The surface that this nanobody covers on its target, a DUF393 domain-containing protein from Alphaproteobacteria, is built around a short helix and a nearby strand. The helix presents alanines and a phenylalanine, the strand offers backbone groups for hydrogen bonding, and loops bearing acidic side chains border both.

Target sequence: MPQLTIWYNTRCPVCDAGIDWQRNKLLALVKSGRIAFKDINEQPEALAAFGADVDDVRRRLHATDEDGQLITGADVALLLWKLTPGEGWLATLLGNRVLRPLTRFGYDRFADVLFAWNKRKGHW

Starting nanobody: QLQLVESGGGLVQAGGSLRLSCTASGSTATIGWFRQGPGKEREFVAVIDLIKRKMYYVDSVKGRFTISRDNAKNTLYLQMNSLKSEDTAVYYCAAMALENLHGLYWGKGTRVTVSS

Predicted structure:
Amino acid sequence: MPQLTIWYNTRCPVCDAGIDWQRNKLLALVKSGRIAFKDINEQPEALAAFGADVDDVRRRLHATDEDGQLITGADVALLLWKLTPGEGWLATLLGNRVLRPLTRFGYDRFADVLFAWNKRKGHW
Amino acid sequence: QLQLVESGGGLVQAGGSLRLSCTASGSTATIGWFRQGPGKEREFVAVIDLIKRKMYYVDSVKGRFTISRDNAKNTLYLQMNSLKSEDTAVYYCAAMALENLHGLYWGKGTRVTVSS
Repeated sequence: MPQLTIWYNTRCPVCDAGIDWQRNKLLALVKSGRIAFKDINEQPEALAAFGADVDDVRRRLHATDEDGQLITGADVALLLWKLTPGEGWLATLLGNRVLRPLTRFGYDRFADVLFAWNKRKGHW
Repeated sequence: QLQLVESGGGLVQAGGSLRLSCTASGSTATIGWFRQGPGKEREFVAVIDLIKRKMYYVDSVKGRFTISRDNAKNTLYLQMNSLKSEDTAVYYCAAMALENLHGLYWGKGTRVTVSS
């Protein structure tokens, strides 16, 4: 049973490529079953108990853990950096108490632009 | 701390019916059911999103299971009809508390066994 499940949207080409790139850096954890990457389009109801739907995942990354906690947006990226060999310093730097609000803001702006672009292109 | 107490599990023959209940100690934003079969991952079954006023079901139970809620008793029900052997699992009540909108609280589970 994975300790962490990352929910992402394969119909966003940028998101799909970014997740593929990060997954390749995490292959040891993926092969051991400690991290799973799941396409929300294959399981649209997977996050309904958290009050989240497919459109929420289209807007932001989501992650769930084995204790039933939900992590969204920039916090998912920070968590992935923390778990990725050689990238833990990014999580420490961009995730500290002072910078975390700015990291969340920057992520949210990027994600909003990307979401609008995908909708304009008709990817879903 | 939100507490969830399930009841209603038991042994039933294939094709039969069973109703599960879950009583919550506080207000919830979502409340629903997960199950874990032998050797399998815990999987989503059904949920009521009380904010969006929508019900969601996993495809394998659509048309057979019905989720409902008694607001006055703060009790959730899962009516399970046309039960199949693959429905055998420990069923967990799960809820997102209104005061903690990023995680789920879990009951201890109730066992459902469907015999052929």

Residues are numbered sequentially along each chain, not by an antibody scheme. All structures and outcomes here are computed, and none has been checked by experiment.

At the start, binder residues Thr30, Phe34, Phe44, Val47, Tyr56, Met96 and Leu104 surround the target's helical Ala48, Ala49 and Phe50. The backbones of binder His102 and Leu104 pair with target Leu70 and Gly68 in the strand. Salt bridges join binder Glu41 to target Lys38, binder Lys52 to target Asp53 and Asp56, and binder Lys62 to target Glu45. Each trial mutates the current lead, the best nanobody so far, and is judged against it.

Trial 1 changes methionine 96 to alanine, which is predicted to be severely damaging. Binder Met96 rests against target Phe50, and with alanine in its place the nanobody cannot be positioned reliably on the target. The starting design may depend on that hydrophobic contact, and it remains the current lead.

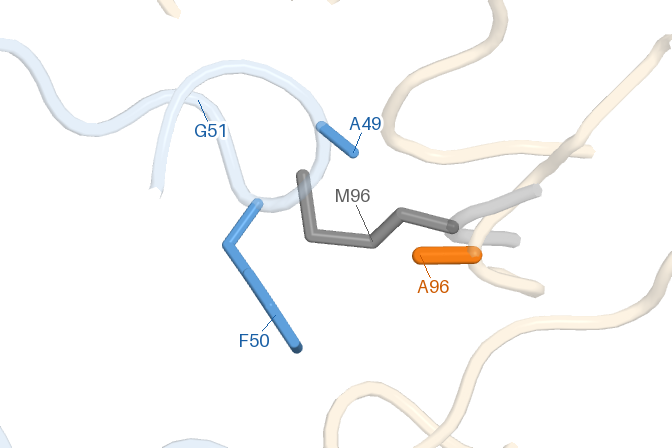
Methionine 96 to alanine, with the old side chain in gray, the new one in orange, and target Ala49, Phe50 and Gly51 in blue. Throughout, dashed lines are the polar contacts of just the one model drawn; only those that persist from model to model count as bonds in the text.

Trial 2 changes glycine 103 to lysine, and the variant is expected to be a stronger binder. The glycine only grazes target Phe50, Gly68 and Gln69. Lysine lies along target Gln69 and forms a hydrogen bond to the backbone of target Asp67. Its long hydrocarbon stem and terminal amine plausibly suit a site with both a surface to cover and a carbonyl within reach. This variant becomes the current lead.

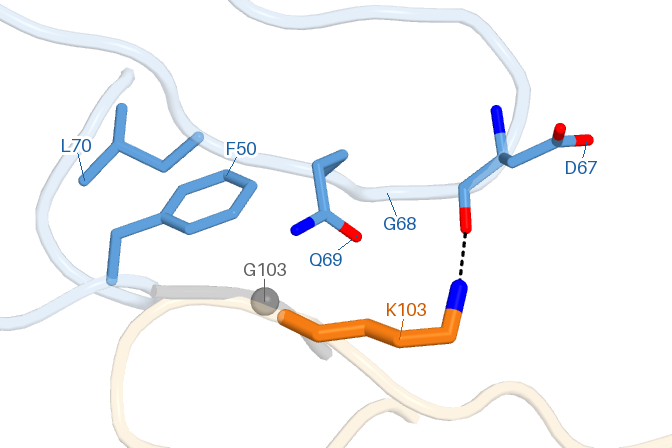
Glycine 103 to lysine, beside target Phe50 and the stretch from Asp67 to Leu70.

In trial 3, valine 47 to isoleucine is predicted to be damaging. Either side chain sits against target Ala48 and Ala49, so the added carbon finds no new partner, while binder Phe44 loses its contact with target Ala48. The larger residue probably crowds a place that valine already fills, and valine stays.

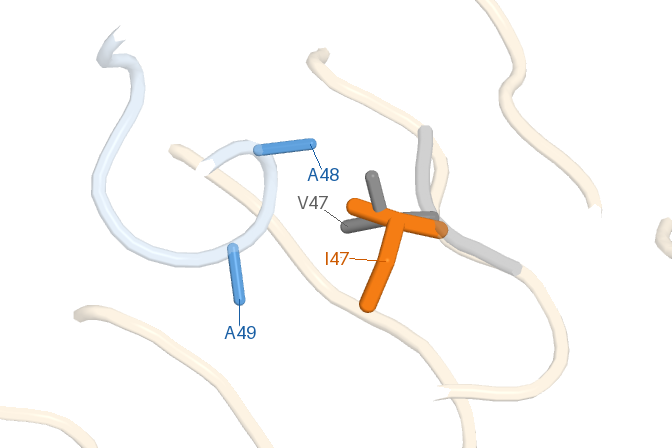
Valine 47 to isoleucine, facing target Ala48 and Ala49.

Trial 4 combines methionine 96 to threonine with histidine 102 to asparagine, and the pair is predicted to be advantageous. Thr96 only brushes target Ala49 and Phe50, giving up the closer packing of methionine. Asn102 keeps the backbone pairing with target Leu70, now also rests against that residue, and adds a hydrogen bond from its own backbone to target Gln69. Binder Leu104 gains packing against target Gly68. The binder's loop seems to settle closer to the strand, though neither mutation can be credited alone. Both are carried forward.

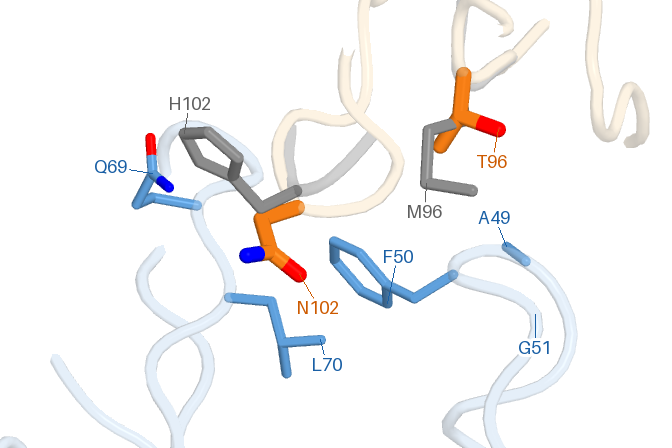
Methionine 96 to threonine and histidine 102 to asparagine, with target Ala49, Phe50, Gln69 and Leu70.

Trial 5 pairs aspartate 49 to asparagine with leucine 104 to valine, and a much weaker binder is expected. Binder Asn49 makes a hydrogen bond to the backbone of target Gly51, which the aspartate scarcely reaches. Val104 still meets target Ala49 and Phe50, but loses both the packing and the backbone pairing with target Gly68. Binder Thr30 also shifts from target Ala49 toward Phe50 and Gly51, losing its hydrogen bond. A looser hold on the strand is one plausible cause, but either mutation could contribute, and neither is kept.

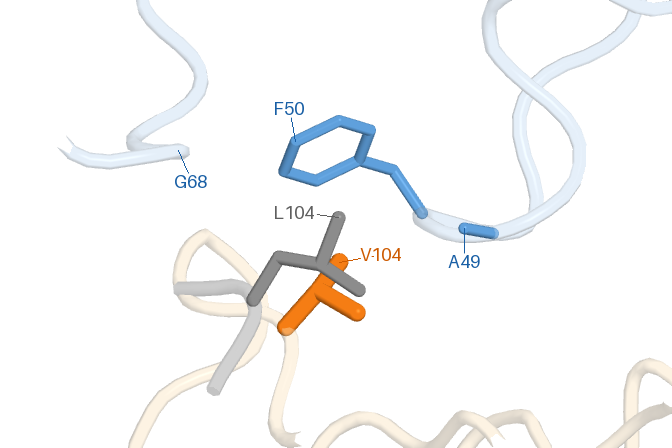
Leucine 104 to valine, among target Ala49, Phe50 and Gly68.

Trial 6 changes asparagine 102 to tyrosine and leucine 104 to phenylalanine, a combination predicted to be highly damaging. In the current lead, these positions pair with the target's strand at Leu70 and Gly68. The variant has no dependable modelled arrangement, so the idea that the aromatic rings are too bulky here remains an inference. The current lead stands.

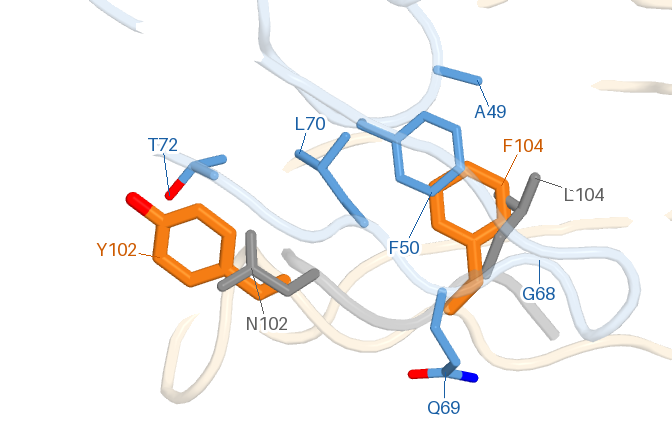
Asparagine 102 to tyrosine and leucine 104 to phenylalanine, near target Phe50, Gly68, Leu70 and Thr72.

In trial 7, asparagine 102 to valine is expected to give a weaker binder. Valine preserves the contacts with target Gln69 and Leu70, which is reasonable because the hydrogen bonds use the binder's backbone. Elsewhere, the salt bridge from binder Lys62 to target Glu45 disappears. The local contacts do not explain the result, and asparagine is retained.

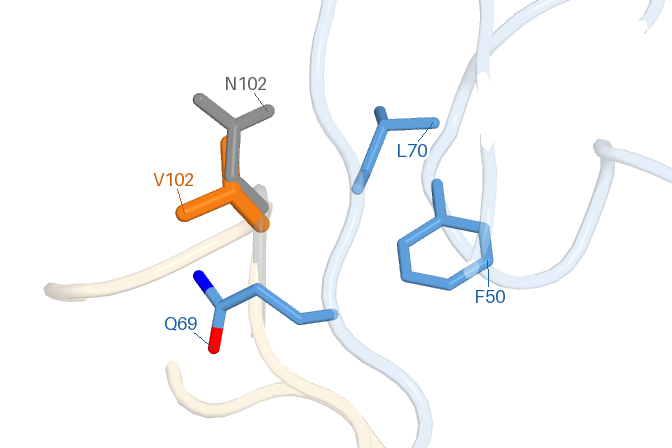
Asparagine 102 to valine, with target Phe50, Gln69 and Leu70.

Trial 8, tyrosine 56 to tryptophan, is predicted to be damaging. The larger ring keeps tyrosine's contacts with target Glu45 and Ala48 and extends to target Asp53. However, binder Lys62 loses its salt bridge to target Glu45, and binder Glu41 parts from target Pro2. Making room for tryptophan may shift the rest of the interface, and the mutation is dropped.

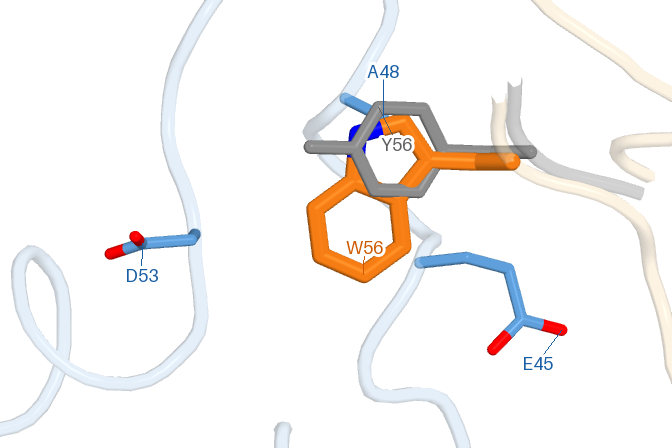
Tyrosine 56 to tryptophan, next to target Glu45, Ala48 and Asp53.

Trial 9 changes aspartate 49 to serine, and this variant is expected to be a far weaker binder. Both side chains make only glancing contact with target Gly51. Binder Lys52, though, loses its hydrogen bond to that glycine's backbone while gaining a salt bridge to target Asp56, and the links from binder Lys62 to target Glu45 and binder Glu41 to target Pro2 are lost. Aspartate, which stays, may act indirectly by organizing nearby binder side chains.

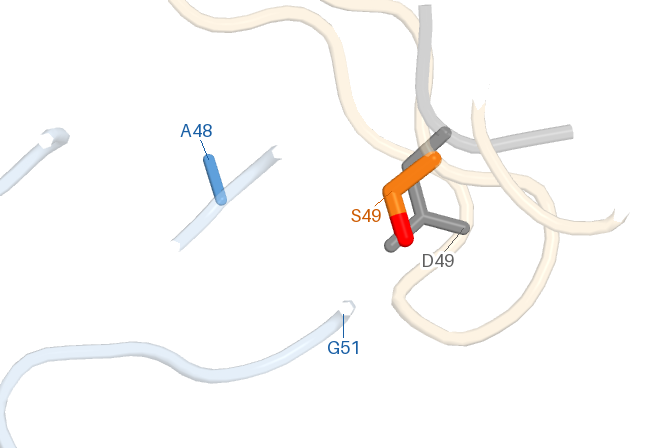
Aspartate 49 to serine, near target Ala48 and Gly51.

In trial 10, threonine 96 to leucine together with asparagine 102 to histidine is predicted to be damaging. Leu96 restores close contact with target Phe50. His102 keeps the backbone hydrogen bonds to target Gln69 and Leu70 but no longer lies snugly against Leu70. This roughly reverses trial 4 and suggests that more contact with the phenylalanine does not repay a looser fit at the strand. Neither mutation is adopted.

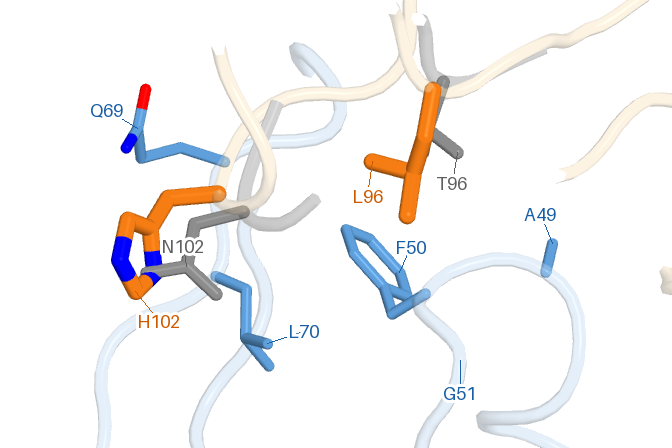
Threonine 96 to leucine and asparagine 102 to histidine, with target Ala49, Phe50, Gln69 and Leu70.

Trial 11 changes lysine 52 to serine and leucine 104 to glycine, and the effect is predicted to be severely damaging. Binder Lys52 normally bonds to target Gly51 and Asp53, while Leu104 spans the helix and strand. Without these side chains, no trustworthy complex emerges. Losing the charge, the hydrophobic bulk or both could be responsible, and the current lead is unchanged.

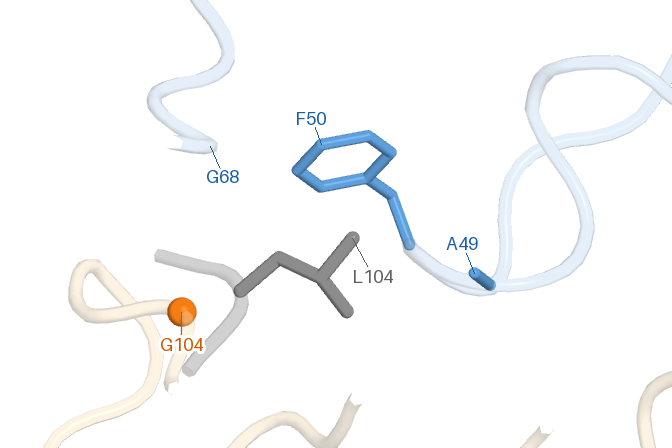
Leucine 104 to glycine, with the variant laid onto the earlier design's pose beside target Ala49, Phe50 and Gly68.

Trial 12, tyrosine 56 to proline, is predicted to be tolerated, leaving the design about level. Proline only skims target Glu45 and Ala48, where tyrosine sits closely. Binder Lys52 gains a salt bridge to target Asp56, while binder Lys62 and Glu41 lose touch with target Glu45 and Pro2, respectively. The aromatic ring thus appears dispensable. Those same losses occur in trials 8 and 9, so they are unlikely to explain those results alone. With no gain, the current lead keeps tyrosine.

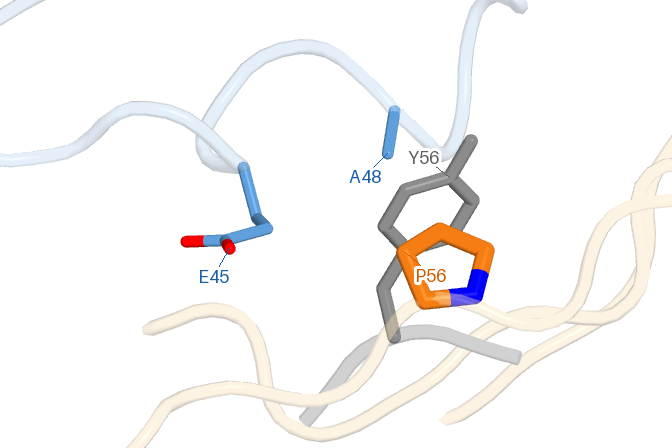
Tyrosine 56 to proline, facing target Glu45 and Ala48.

In trial 13, threonine 96 to alanine is expected to produce a stronger binder. Threonine lightly contacts target Ala49 and Phe50, and alanine retains just the faint contact with Ala49. Binder Arg42 gains a hydrogen bond to the backbone of target Glu66, while those from binder Asn102 to target Gln69 and binder Lys103 to target Asp67 disappear. This exchange does not clearly explain the gain, but the variant becomes the current lead. Recall that alanine here is predicted to be severely damaging in trial 1. The two backgrounds differ only at binder positions 102 and 103, so Asn102, Lys103 or both apparently remove the need for a large residue at 96.

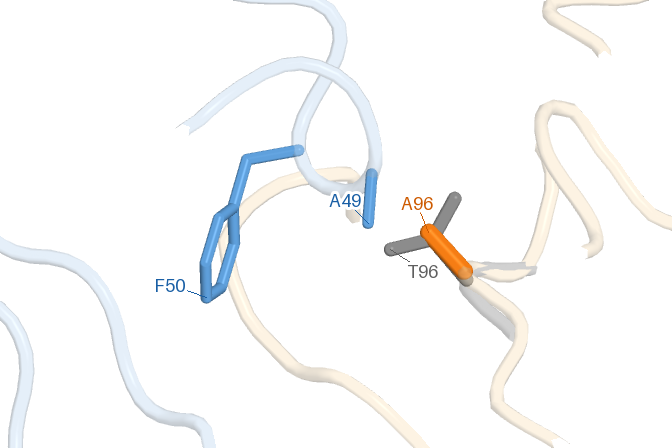
Threonine 96 to alanine, beside target Ala49 and Phe50.

Trial 14 combines asparagine 102 to leucine with leucine 104 to glycine, and a much weaker binder is expected. The original residues hold the target's strand at Leu70 and Gly68, whereas the variant's placement is too uncertain to assign contacts. As in trial 11, glycine may leave a gap and make the loop more flexible, although neither trial isolates it. Both mutations are discarded.

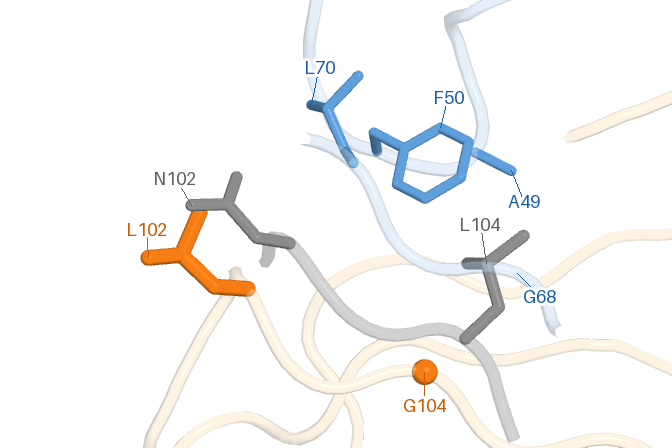
Asparagine 102 to leucine and leucine 104 to glycine, overlaid on the earlier design's pose with target Ala49, Phe50, Gly68 and Leu70.

Trial 15 changes leucine 104 to proline, which is predicted to be highly damaging. Leucine covers target Ala49 and Phe50 and pairs with the backbone of target Gly68, while the proline variant yields no reliable structure of the complex. Proline lacks an amide hydrogen and restricts the backbone, so it probably disrupts strand pairing as well as packing. Leucine stays.

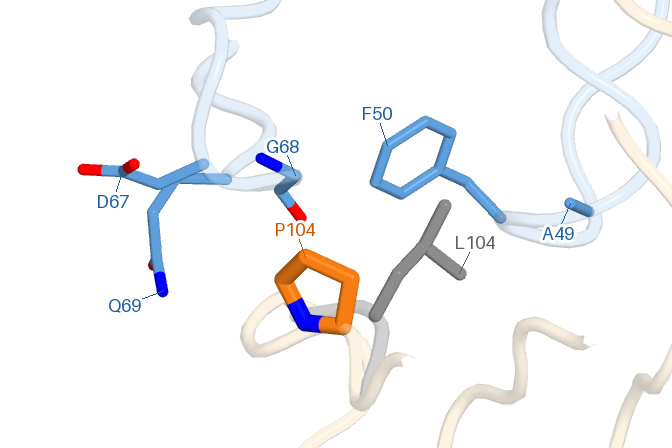
Leucine 104 to proline, superimposed on the earlier design's pose with target Ala49, Phe50 and Asp67 to Gln69.

In trial 16, leucine 104 to isoleucine is predicted to be damaging. Isoleucine keeps leucine's contacts with target Ala49, Phe50 and Gly68, including the backbone pairing. Around it, binder Leu101 reaches target Phe50 and binder Lys103 regains its bond to target Asp67, but binder Arg42 and Trp106 lose their hydrogen bonds to target Glu66 and Asp67. Branching next to the backbone may alter how the loop sits, and the mutation is not kept.

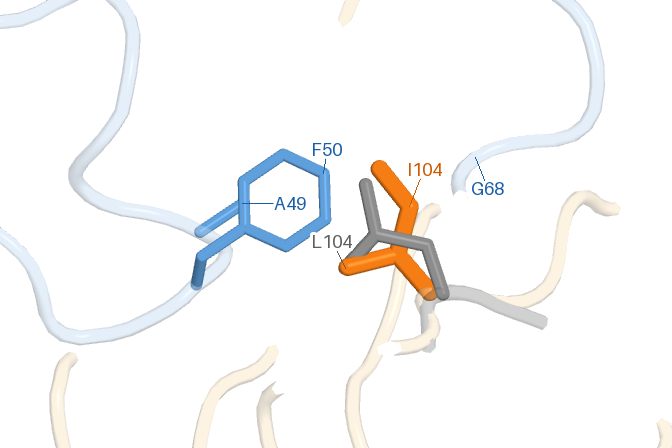
Leucine 104 to isoleucine, among target Ala49, Phe50 and Gly68.

The best design overall comes from trial 13 and is expected to be a much stronger binder than the start. Its net mutations are methionine 96 to alanine, histidine 102 to asparagine and glycine 103 to lysine, and its interface is predicted with confidence.

Final nanobody: QLQLVESGGGLVQAGGSLRLSCTASGSTATIGWFRQGPGKEREFVAVIDLIKRKMYYVDSVKGRFTISRDNAKNTLYLQMNSLKSEDTAVYYCAAAALENLNKLYWGKGTRVTVSS

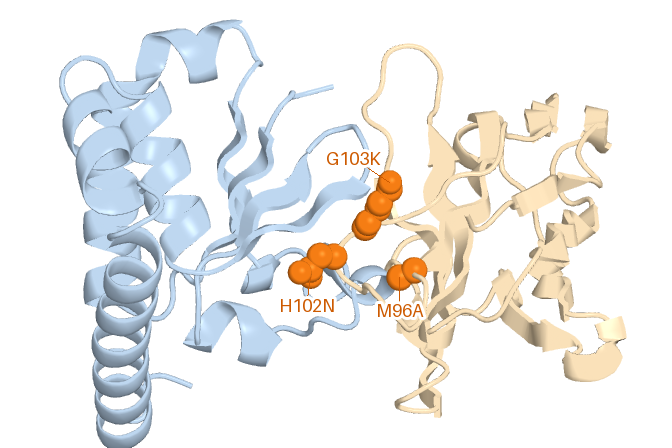
The whole final complex, with the target in pale blue, the binder in pale orange and the side chains that differ from the start as orange spheres.

Against this target, the predictions favor a binder that covers the helix at Ala48 to Phe50 while pairing with the strand at Gly68 to Leu70. Binder position 104 does both, and leucine is preferred there even over isoleucine. Beside it, the favored combination is asparagine at 102 against target Leu70, lysine at 103 along target Gln69 and, with those in place, a small alanine at 96. Over the helix, binder Val47 is favored alongside Thr30, Phe34 and Phe44, which make contacts but are never varied. Binder Asp49 is preferred despite its slight direct contact, and binder Glu41, Lys52 and Lys62 meet opposite charges at the rim.

The predictions disfavor extra bulk at binder positions 47 and 56, serine at 49, valine at 102 and proline at 104, as well as every tested combination that puts glycine, valine or phenylalanine at 104. They also favor judging a side chain together with its neighbors, since the same alanine at 96 is predicted to be damaging in one background and advantageous in another.